# Mutational analysis of a nanobody against a Mycena cytochrome b5 heme-binding domain protein

The surface covered by the starting nanobody is a patch of helices and loops, mixing hydrophobic and charged side chains, together with the target's N-terminal segment. The target is a cytochrome b5 heme-binding domain-containing protein from Mycena. All structures and binding effects described here are computed, not measured.

Target sequence: MPTAGEKKYPLILPPPQQGINADLDARLSTLPVIRLGELTASDDEDLSHRTLVGLKGYVFDLTTMHKSFESDKPFRNYASKDISYALTKYSTLPEDVNVSGYNDLSPTELETLDNWVSVFLLRFAVVGTLAHTT

Starting nanobody, 122 residues: QVQLVESGGGSVQPGESLRLSCQASGRPFSIFITAWYRQAPGKQRELVARIYRDGTTKYGDSAWGRFTISRDNTRNTVYLQMTSLNVEDTAVYYCNGNLLNERNIFRFEEYWGRGTQVTVSS

Co-folded model of the target and the binder:
């Protein structure tokens, strides 16, 4: 039985890292194309030891966030998932990850998603692109 | 400081209706994902209804077609309109608020009310 009250879990992102995605536009075509199922079980030896997260077609390396992905944290549901929809909804719920169809977002929702992408691009390396579902 | 206070519970007969209210202090409901959960004696807590920040809704299997969640931002209140109540709806109903705050230090916050009893009996 839950008791009245509050719980707070900081999502402490690493600080912006200058140059972490330097020349990304030029490099995109050389990065691995990763299927959604491969986020958890990549055959790529370099990627198999990382915690990968999909966001708006990018695959980010969030291995530094391992403490946030512990089983008792609300962010545990993000690890190895496409979190585009979840972040657009400001949700950590398991039913809101790996949801396709973020291409149908309203302009306001798309702005929210793009703001999150900007936050991630400053803080996490892009290590691949996510295979589109169409 | 956020506090969630439920009201509107009580005893009713099968087939009757109730409206539960959840009022927040400290922060506007417009920035929360807000939900009603319920727990009957001896059962696990289950989702009844959820309303996201953008106003979209989701319903648990037991509530489908009979219950409606809504939000009034001017009163900072979330409602659960329950109709066609039956004895299996007897439970404590809890208001829950979730907030992923991106403004300062990107923080997940979760709030629970104390619950309100709903009893359906003939």
């Amino acid at each position: 039985m839950p008791t009245a009250g509050e719980k707070k879990y900081p999502l402490i992102l690493p600080p912006p890292q200058q140059g972490i995605n330097a020349d990304l536009d030029a490099r995109l075509s050389t990065l691995p194309v990763i299927r959604l199922g491969e986020l958890t079980a990549s055959d790529d030896e370099d990627l198999s030891h990382r915690t990968l997260v999909g966001l708006k077609g990018y695959v980010f390396d969030l291995t530094t966030m391992h403490k946030s992905f512990e089983s008792d944290k609300p962010f545990r549901n993000y690890a190895s998932k496409d979190i585009s929809y979840a972040l657009t909804k400001y949700s950590t719920l398991p039913e809101d990850v790996n949801v396709s169809g973020y291409n149908d977002l309203s302009p306001t929702e798309l702005e929210t998603l793009d703001n999150w992408v900007s936050v991630f691009l400053l803080r996490f390396a892009v290590v691949g692109t996510l295979a589109h579902t169409t | 400081q956020v506090q969630l206070v439920e009201s509107g519970g009580g005893s009713v007969q099968p087939g009757e209706s109730l409206r539960l209210s959840c009022q927040a202090s400290g922060r506007p409901f417009s920035i929360f994902i807000t939900a009603w959960y319920r727990q009957a004696p001896g059962k696990q807590r289950e989702l009844v209804a959820r309303i996201y920040r953008d106003g979209t809704t989701k319903y648990g299997d037991s509530a489908w077609g009979r219950f409606t969640i809504s939000r009034d931002n001017t009163r900072n209140t979330v409602y659960l309109q329950m109709t066609s109540l039956n004895v299996e709806d007897t439970a404590v109903y809890y208001c829950n608020g979730n907030l992923l705050n991106e403004r300062n230090i990107f923080r997940f916050e979760e709030y629970w009310g104390r619950g309100t009893q709903v009893t359906v009996s003939s």

Residues are numbered sequentially along each chain, not by an antibody scheme. All mutations are in the binder, and each mutant is built from and compared with the reference, the best design so far.

## 1. Positions 54 and 108

This mutant has serine in place of Asp54 (CDR2) and tyrosine in place of Phe108 (CDR3). Asp54 forms a salt bridge with target Lys89, while Phe108 lies against target Tyr9, Pro74, Phe75 and Thr92.

With these mutations introduced, predicted affinity falls sharply. No reliable binding geometry emerges, so the cause is uncertain: losing the salt bridge or adding a hydroxyl among hydrophobic neighbours could each be responsible.

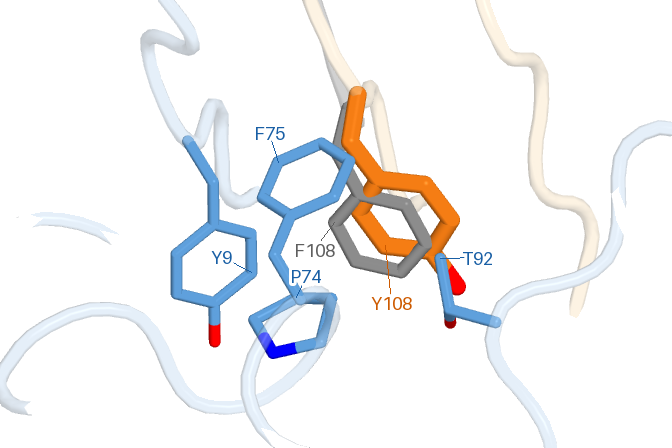
Tyrosine in place of Phe108 near target Tyr9, Pro74, Phe75 and Thr92, with the old side chain gray, the new one orange and target residues blue. Dashes in these pictures mark polar contacts in a single prediction; the text counts only contacts that most of the models share.

## 2. Positions 52 and 106

Here the binder has lysine in place of Tyr52 (CDR2) and histidine in place of Phe106 (CDR3). Tyr52 rests against target Lys89 and hydrogen-bonds to Asp96; Phe106 contacts target Leu11, Leu13 and Trp116.

Predicted affinity is severely compromised, and the complex cannot be modelled with confidence. The new lysine may repel target Lys89, and histidine is probably too polar for its surroundings.

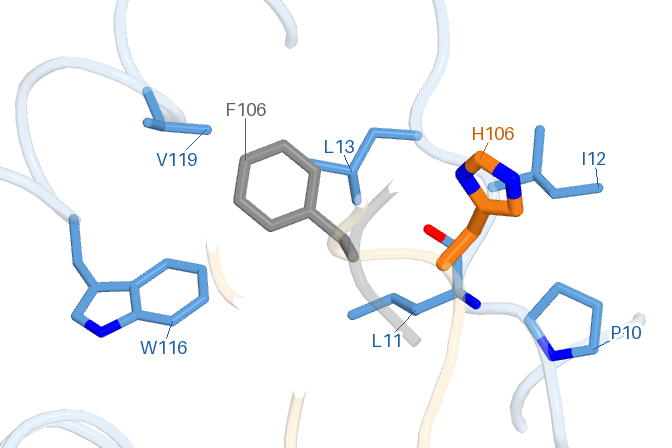
Histidine in place of Phe106, overlaid on the earlier pose, near target Leu11, Leu13 and Trp116.

## 3. Positions 101 and 102

CDR3 receives tyrosine in place of Asn101 and tryptophan in place of Glu102. Asn101 has no lasting contact, whereas Glu102 touches target Tyr90 and Trp116.

The pair appears highly beneficial to predicted binding and becomes the reference. The binder repositions, and Trp102 meets target Met65, Trp116, Val119, Arg123 and Phe124, while binder Phe106 also reaches Met65. A large indole plausibly suits this mostly nonpolar surface better than a carboxylate. Tyr101 finds no stable partner, although an indirect contribution remains possible.

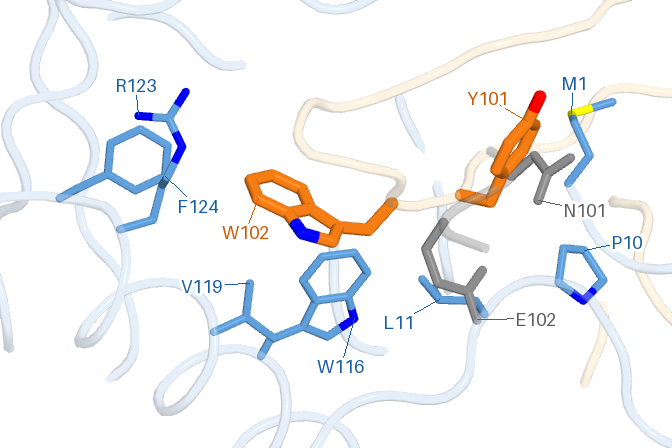
Tyrosine in place of Asn101 and tryptophan in place of Glu102, overlaid on the new pose, near target Trp116, Val119, Arg123 and Phe124.

## 4. Positions 103 and 104

This mutant carries tryptophan in place of Arg103 and glutamine in place of Asn104, both in CDR3. Arg103 has no persistent partner, and Asn104 only grazes target Arg123.

Introducing them lowers predicted affinity, so the reference stands. Neither new residue engages the target, and in the shifted complex binder Phe106 loses target Tyr78. Direct contacts explain little here; the loop's shape may be disturbed.

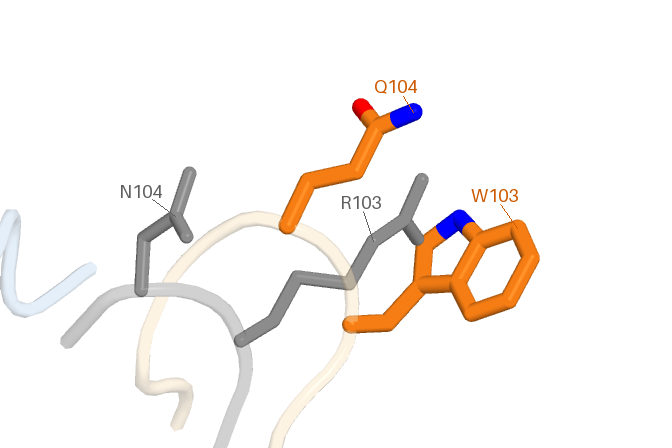
Tryptophan in place of Arg103 and glutamine in place of Asn104, overlaid on the new pose, with no target residue close enough to draw.

## 5. Positions 28 and 102

The mutations are alanine in place of Pro28 (CDR1), which makes no sustained contact, and arginine in place of Trp102, which covers the target patch around Trp116 and Phe124.

The mutant is expected to bind far more weakly than the reference and is discarded. Ala28 stays clear of the target, and Arg102 retains only Trp116. Binder Phe106 moves from target Met65 and Tyr78 back to Leu11 and Leu13. A charged chain probably cannot replace the indole's broad face, particularly near target Arg123.

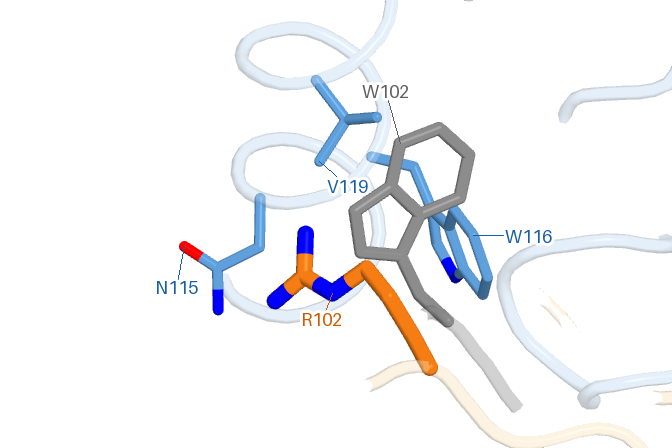
Arginine in place of Trp102, overlaid on the new pose, near target Asn115, Trp116 and Val119.

## 6. Positions 106 and 107

CDR3 now takes leucine in place of Phe106 and lysine in place of Arg107. Phe106 sits among target Met65, Phe75, Tyr78, Leu87, Trp116 and Phe120, while Arg107 brushes Phe75.

Under these mutations the modelled interface becomes stronger, giving a new reference. Leu106 keeps the same neighbours except Leu87, and Lys107 remains peripheral. Binder Leu100, Trp102 and Ile105 gain target Trp116, Phe120 and Met65, respectively. A smaller residue in the pocket may let the loop settle more closely, though the two mutations are not separated.

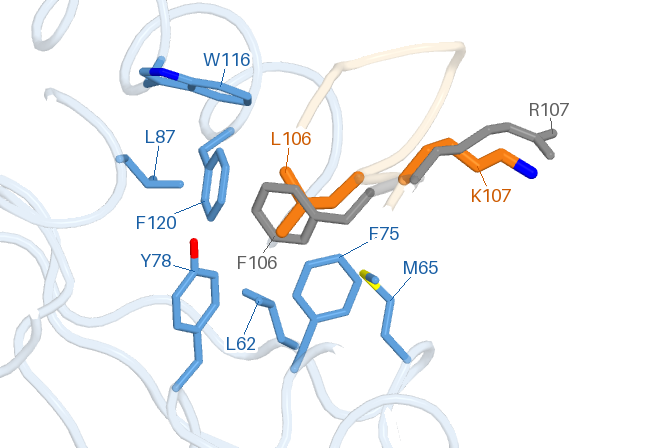
Leucine in place of Phe106 and lysine in place of Arg107, with target Met65, Phe75, Tyr78, Trp116 and Phe120.

## 7. Positions 101 and 108

This mutant has asparagine in place of Tyr101, which lightly touches target Trp116, and leucine in place of Phe108, which rests on target Pro74, Phe75 and Thr92.

With the pair introduced, computed affinity drops steeply, and the reference is retained. Asn101 makes no lasting contact. Leu108 keeps the old partners and adds target Tyr9, but the binder shifts and its Trp102 loses target Phe120 and Arg123. Either aromatic ring may help hold CDR3 in position.

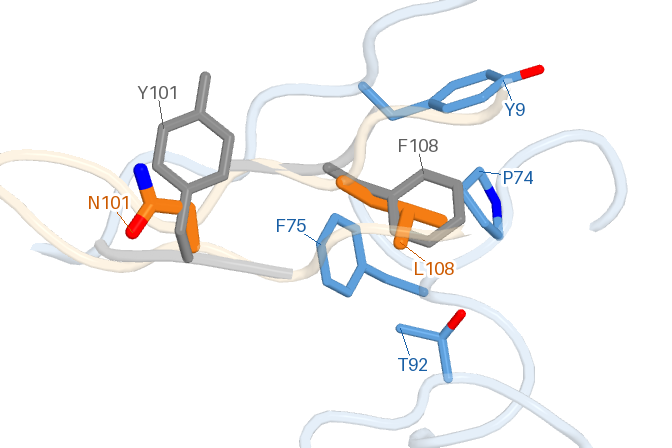
Asparagine in place of Tyr101 and leucine in place of Phe108, overlaid on the new pose, near target Tyr9, Pro74, Phe75 and Thr92.

## 8. Positions 33 and 106

The binder receives leucine in place of Ile33 (CDR1) and methionine in place of Leu106. Ile33 contacts target Ser91, and Leu106 occupies the pocket lined by target Met65, Phe75, Tyr78, Trp116 and Phe120.

Predicted affinity is improved, and this mutant becomes the reference. Leu33 keeps Ser91 and also reaches target Leu93, while Met106 has the same partners as its predecessor. The gain could reflect the added hydrophobic contact, a better fit by flexible methionine, or both.

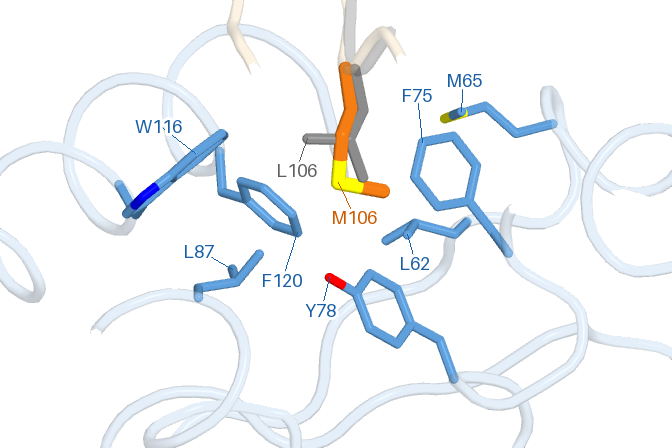
Methionine in place of Leu106 among target Met65, Phe75, Tyr78, Trp116 and Phe120.

## 9. Positions 52 and 108

The mutations are asparagine in place of Tyr52, the partner of target Lys89 and Asp96, and tyrosine in place of Phe108, which contacts target Pro74, Phe75 and Thr92.

They appear highly detrimental to predicted binding and are not kept. In the altered pose, Asn52 touches only Lys89 and Tyr108 loses Thr92. Binder Arg50 gains a salt bridge with Asp96, apparently without compensating. Asparagine is probably too short to reproduce the tyrosine's hydrogen bond.

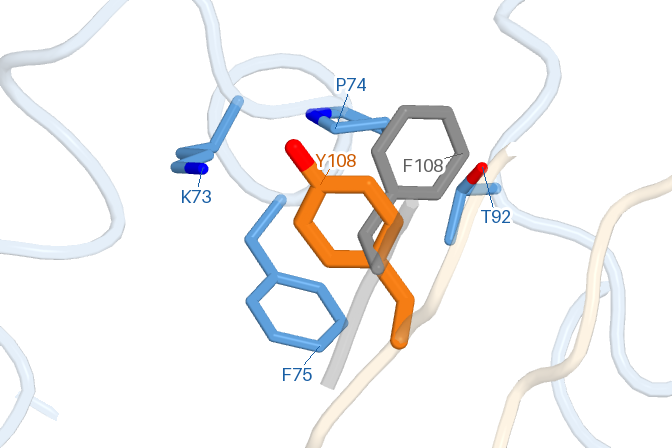
Tyrosine in place of Phe108 beside target Lys73, Pro74, Phe75 and Thr92.

## 10. Positions 101 and 102

This mutant carries serine in place of Tyr101 and arginine in place of Trp102. Tyr101 skims target Trp116, while Trp102 spans target Trp116, Val119, Phe120, Arg123 and Phe124.

Introducing them greatly lowers predicted affinity, leaving the reference unchanged. Ser101 has no stable contact, Arg102 hardly reaches Trp116, and binder Met106 loses target Met65 and Tyr78. The resemblance to mutant 5 suggests that removing the indole unsettles the neighbouring pocket contacts too.

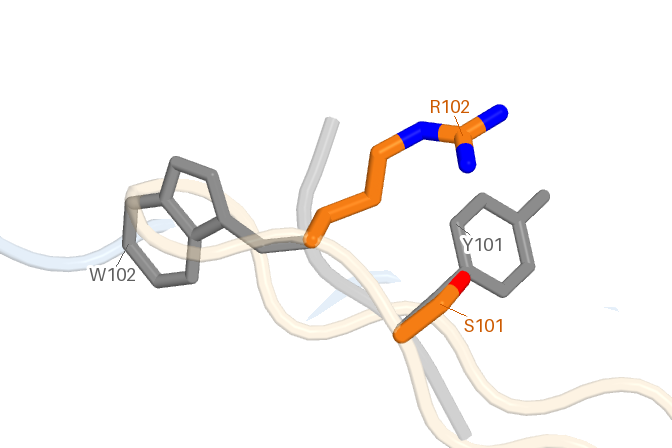
Serine in place of Tyr101 and arginine in place of Trp102, overlaid on the new pose, with no target residue within drawing distance.

## 11. Positions 56 and 102

Here the binder has glutamine in place of Thr56 (CDR2), which hydrogen-bonds to target Lys89, and isoleucine in place of Trp102, which covers the target patch from Trp116 to Phe124.

The mutant is predicted to bind much more weakly than the reference and is set aside. Gln56 hydrogen-bonds to target Tyr85 as well as Lys89, but Ile102 reaches only Trp116 and Val119, and the binder shifts. Position 102 seems to need size as well as hydrophobicity.

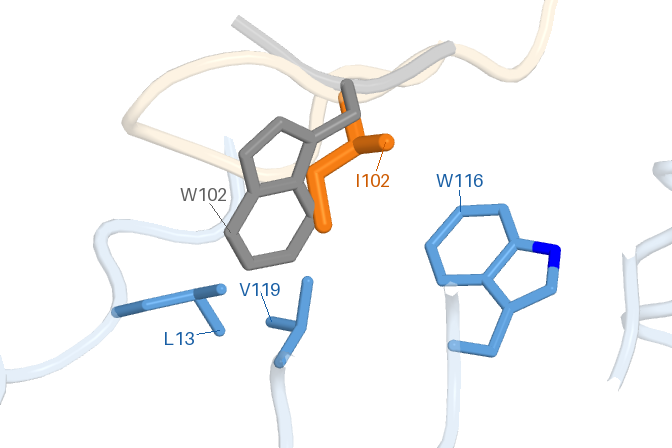
Isoleucine in place of Trp102, overlaid on the new pose, near target Leu13, Trp116 and Val119.

## 12. Positions 50 and 58

CDR2 receives tryptophan in place of Arg50 and asparagine in place of Lys58. Both original residues form salt bridges with target Glu95, and Arg50 also touches Leu93.

Under these mutations the modelled interface becomes far weaker, and neither is kept. No dependable pose is obtained. Stripping Glu95 of its positive partners is a plausible cause, as is the bulk of the tryptophan.

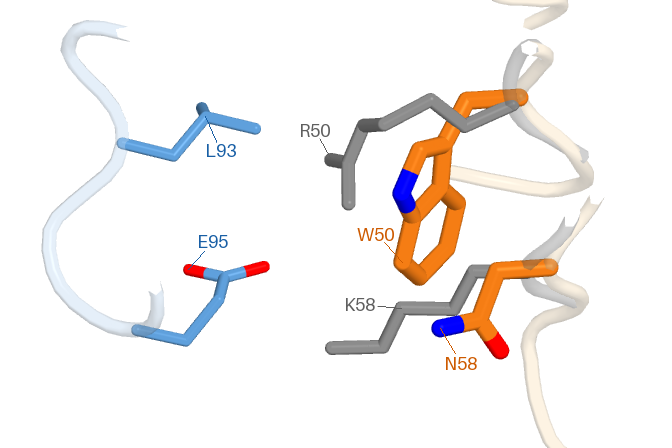
Tryptophan in place of Arg50 and asparagine in place of Lys58, overlaid on the earlier pose, near target Leu93 and Glu95.

## 13. Positions 100 and 105

CDR3 takes serine in place of Leu100 and proline in place of Ile105. Leu100 lies against target Phe75, Tyr90 and Trp116, and Ile105 against target Met65 and Phe124.

With these introduced, predicted affinity falls a long way, so the reference stays. Ser100 scarcely meets Tyr90, Pro105 moves to target Ile12, and binder Trp102 loses much of its patch. Serine removes hydrophobic surface and proline restricts the backbone; either could dislodge the loop.

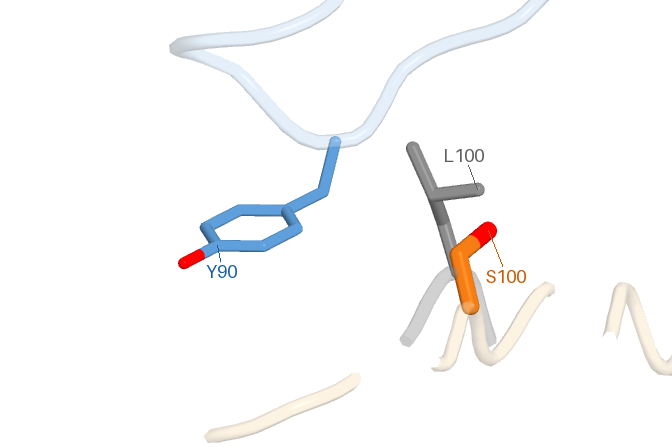
Serine in place of Leu100, overlaid on the new pose, beside target Tyr90.

## 14. Positions 52 and 104

The mutations are leucine in place of Tyr52, which engages target Lys89 and Asp96, and glutamine in place of Asn104, which sits at the edge of target Arg123.

Computed affinity is heavily compromised, and the mutant is dropped. Leu52 keeps only Lys89, Gln104 has no steady partner, and binder Arg50 switches from target Glu95 to Asp96 as the complex rearranges. Leucine's inability to hydrogen-bond may matter, although Gln104 also appears in the weaker mutant 4.

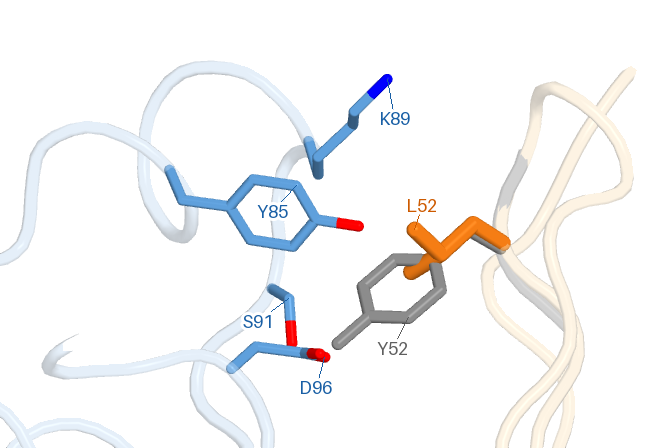
Leucine in place of Tyr52, overlaid on the new pose, near target Tyr85, Lys89, Ser91 and Asp96.

## 15. Positions 54 and 105

This mutant has serine in place of Asp54 and tyrosine in place of Ile105. Asp54 pairs with target Lys89 but lies near the like-charged Glu109; Ile105 contacts target Met65 and Phe124.

The combination appears very detrimental to predicted binding and is not adopted. Ser54 only grazes Lys89 and Glu109, while Tyr105 lies on target Pro10 and Ile12 in a shifted pose. Any relief of repulsion seems outweighed by the lost salt bridge, the displaced hydrophobic contact, or both.

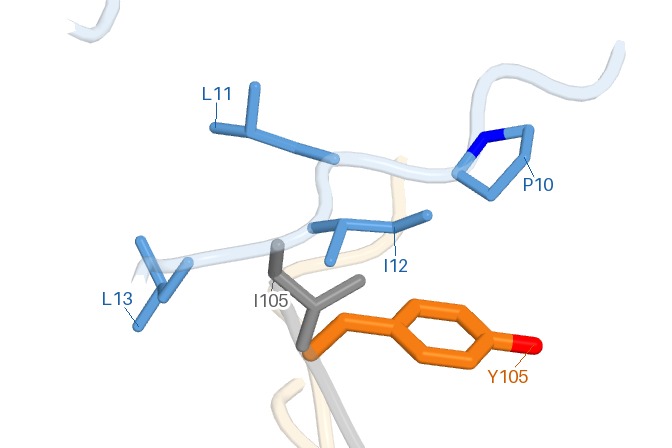
Tyrosine in place of Ile105, overlaid on the new pose, near target Pro10, Leu11, Ile12 and Leu13.

## 16. Positions 52 and 100

The binder receives aspartate in place of Tyr52, which contacts target Lys89 and Asp96, and valine in place of Leu100, which contacts target Phe75, Tyr90 and Trp116.

Introducing them sharply lowers predicted affinity, and the reference remains. Val100 keeps those partners, adding target Ser91 and a backbone hydrogen bond to Tyr90. Asp52 forms a salt bridge with Lys89, but binder Asp54 loses its own, and binder Arg50 leaves target Glu95 for Asp96. The added charge probably disrupts the existing network.

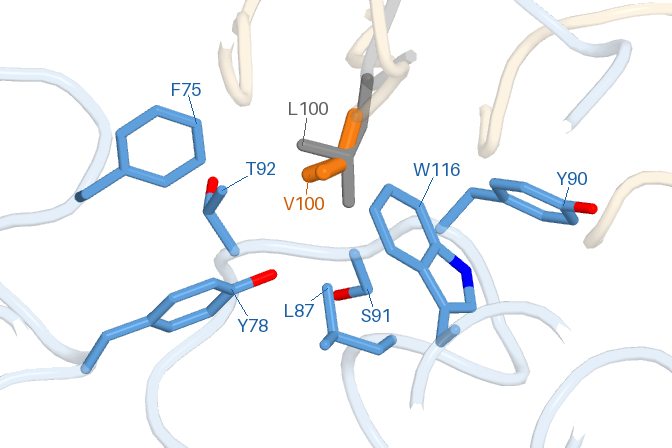
Valine in place of Leu100 among target Phe75, Tyr90, Ser91 and Trp116.

## 17. Positions 33 and 52

The mutations are arginine in place of Leu33, which touches target Ser91 and Leu93, and tryptophan in place of Tyr52, which meets target Lys89 and Asp96.

The mutant is expected to bind far more weakly than the reference and is not retained. Its placement is too uncertain to assign contacts. Arginine may sit poorly against Leu93, and tryptophan is bulkier than tyrosine and lacks its hydroxyl.

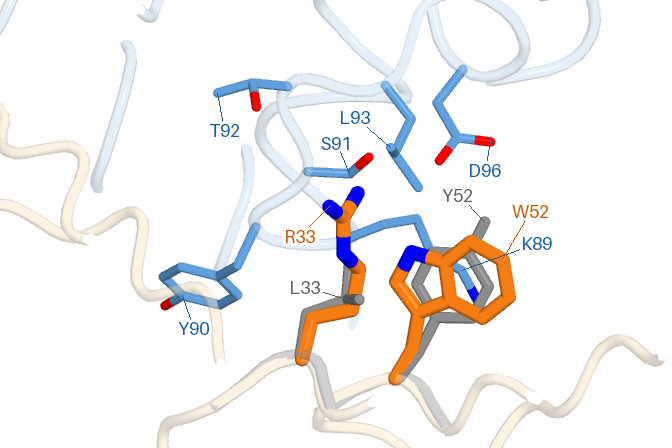
Arginine in place of Leu33 and tryptophan in place of Tyr52, overlaid on the earlier pose, near target Lys89, Ser91, Leu93 and Asp96.

## The resulting design and the target's preferences

The best design overall is mutant 8, which differs from the start by Leu33, Tyr101, Trp102, Met106 and Lys107. Its interface is confidently modelled, and its predicted binding is far better than the starting nanobody's.

Final sequence: QVQLVESGGGSVQPGESLRLSCQASGRPFSIFLTAWYRQAPGKQRELVARIYRDGTTKYGDSAWGRFTISRDNTRNTVYLQMTSLNVEDTAVYYCNGNLLYWRNIMKFEEYWGRGTQVTVSS

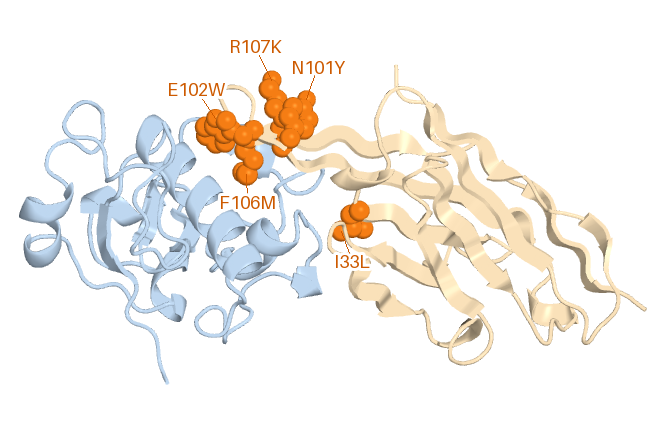
The final complex, with the target pale blue, the binder pale orange and side chains that differ from the start as orange spheres.

The predictions favor a hydrophobic CDR3. Binder position 102 is best served by tryptophan, spread across target Trp116, Val119, Phe120, Arg123 and Phe124. Position 106 suits methionine or leucine in the pocket formed by target Met65, Phe75, Tyr78, Trp116 and Phe120. Binder Leu100, Ile105 and Phe108 complete this core, and Leu33 extends it to target Leu93.

Alongside, the predictions favor an intact polar network in CDR2: binder Arg50 and Lys58 paired with target Glu95, Asp54 and Thr56 with target Lys89, and Tyr52 reaching target Asp96. Every mutant lacking Tyr52 has much weaker predicted binding.

Because all mutations come in pairs, these assignments remain inferences. The models argue against charged or smaller residues at binder position 102, polar residues in the hydrophobic core, and altered charges in CDR2. They also give little reason to pursue the target's N-terminal segment, since mutants that drift toward it repeatedly give up core contacts and lose predicted affinity.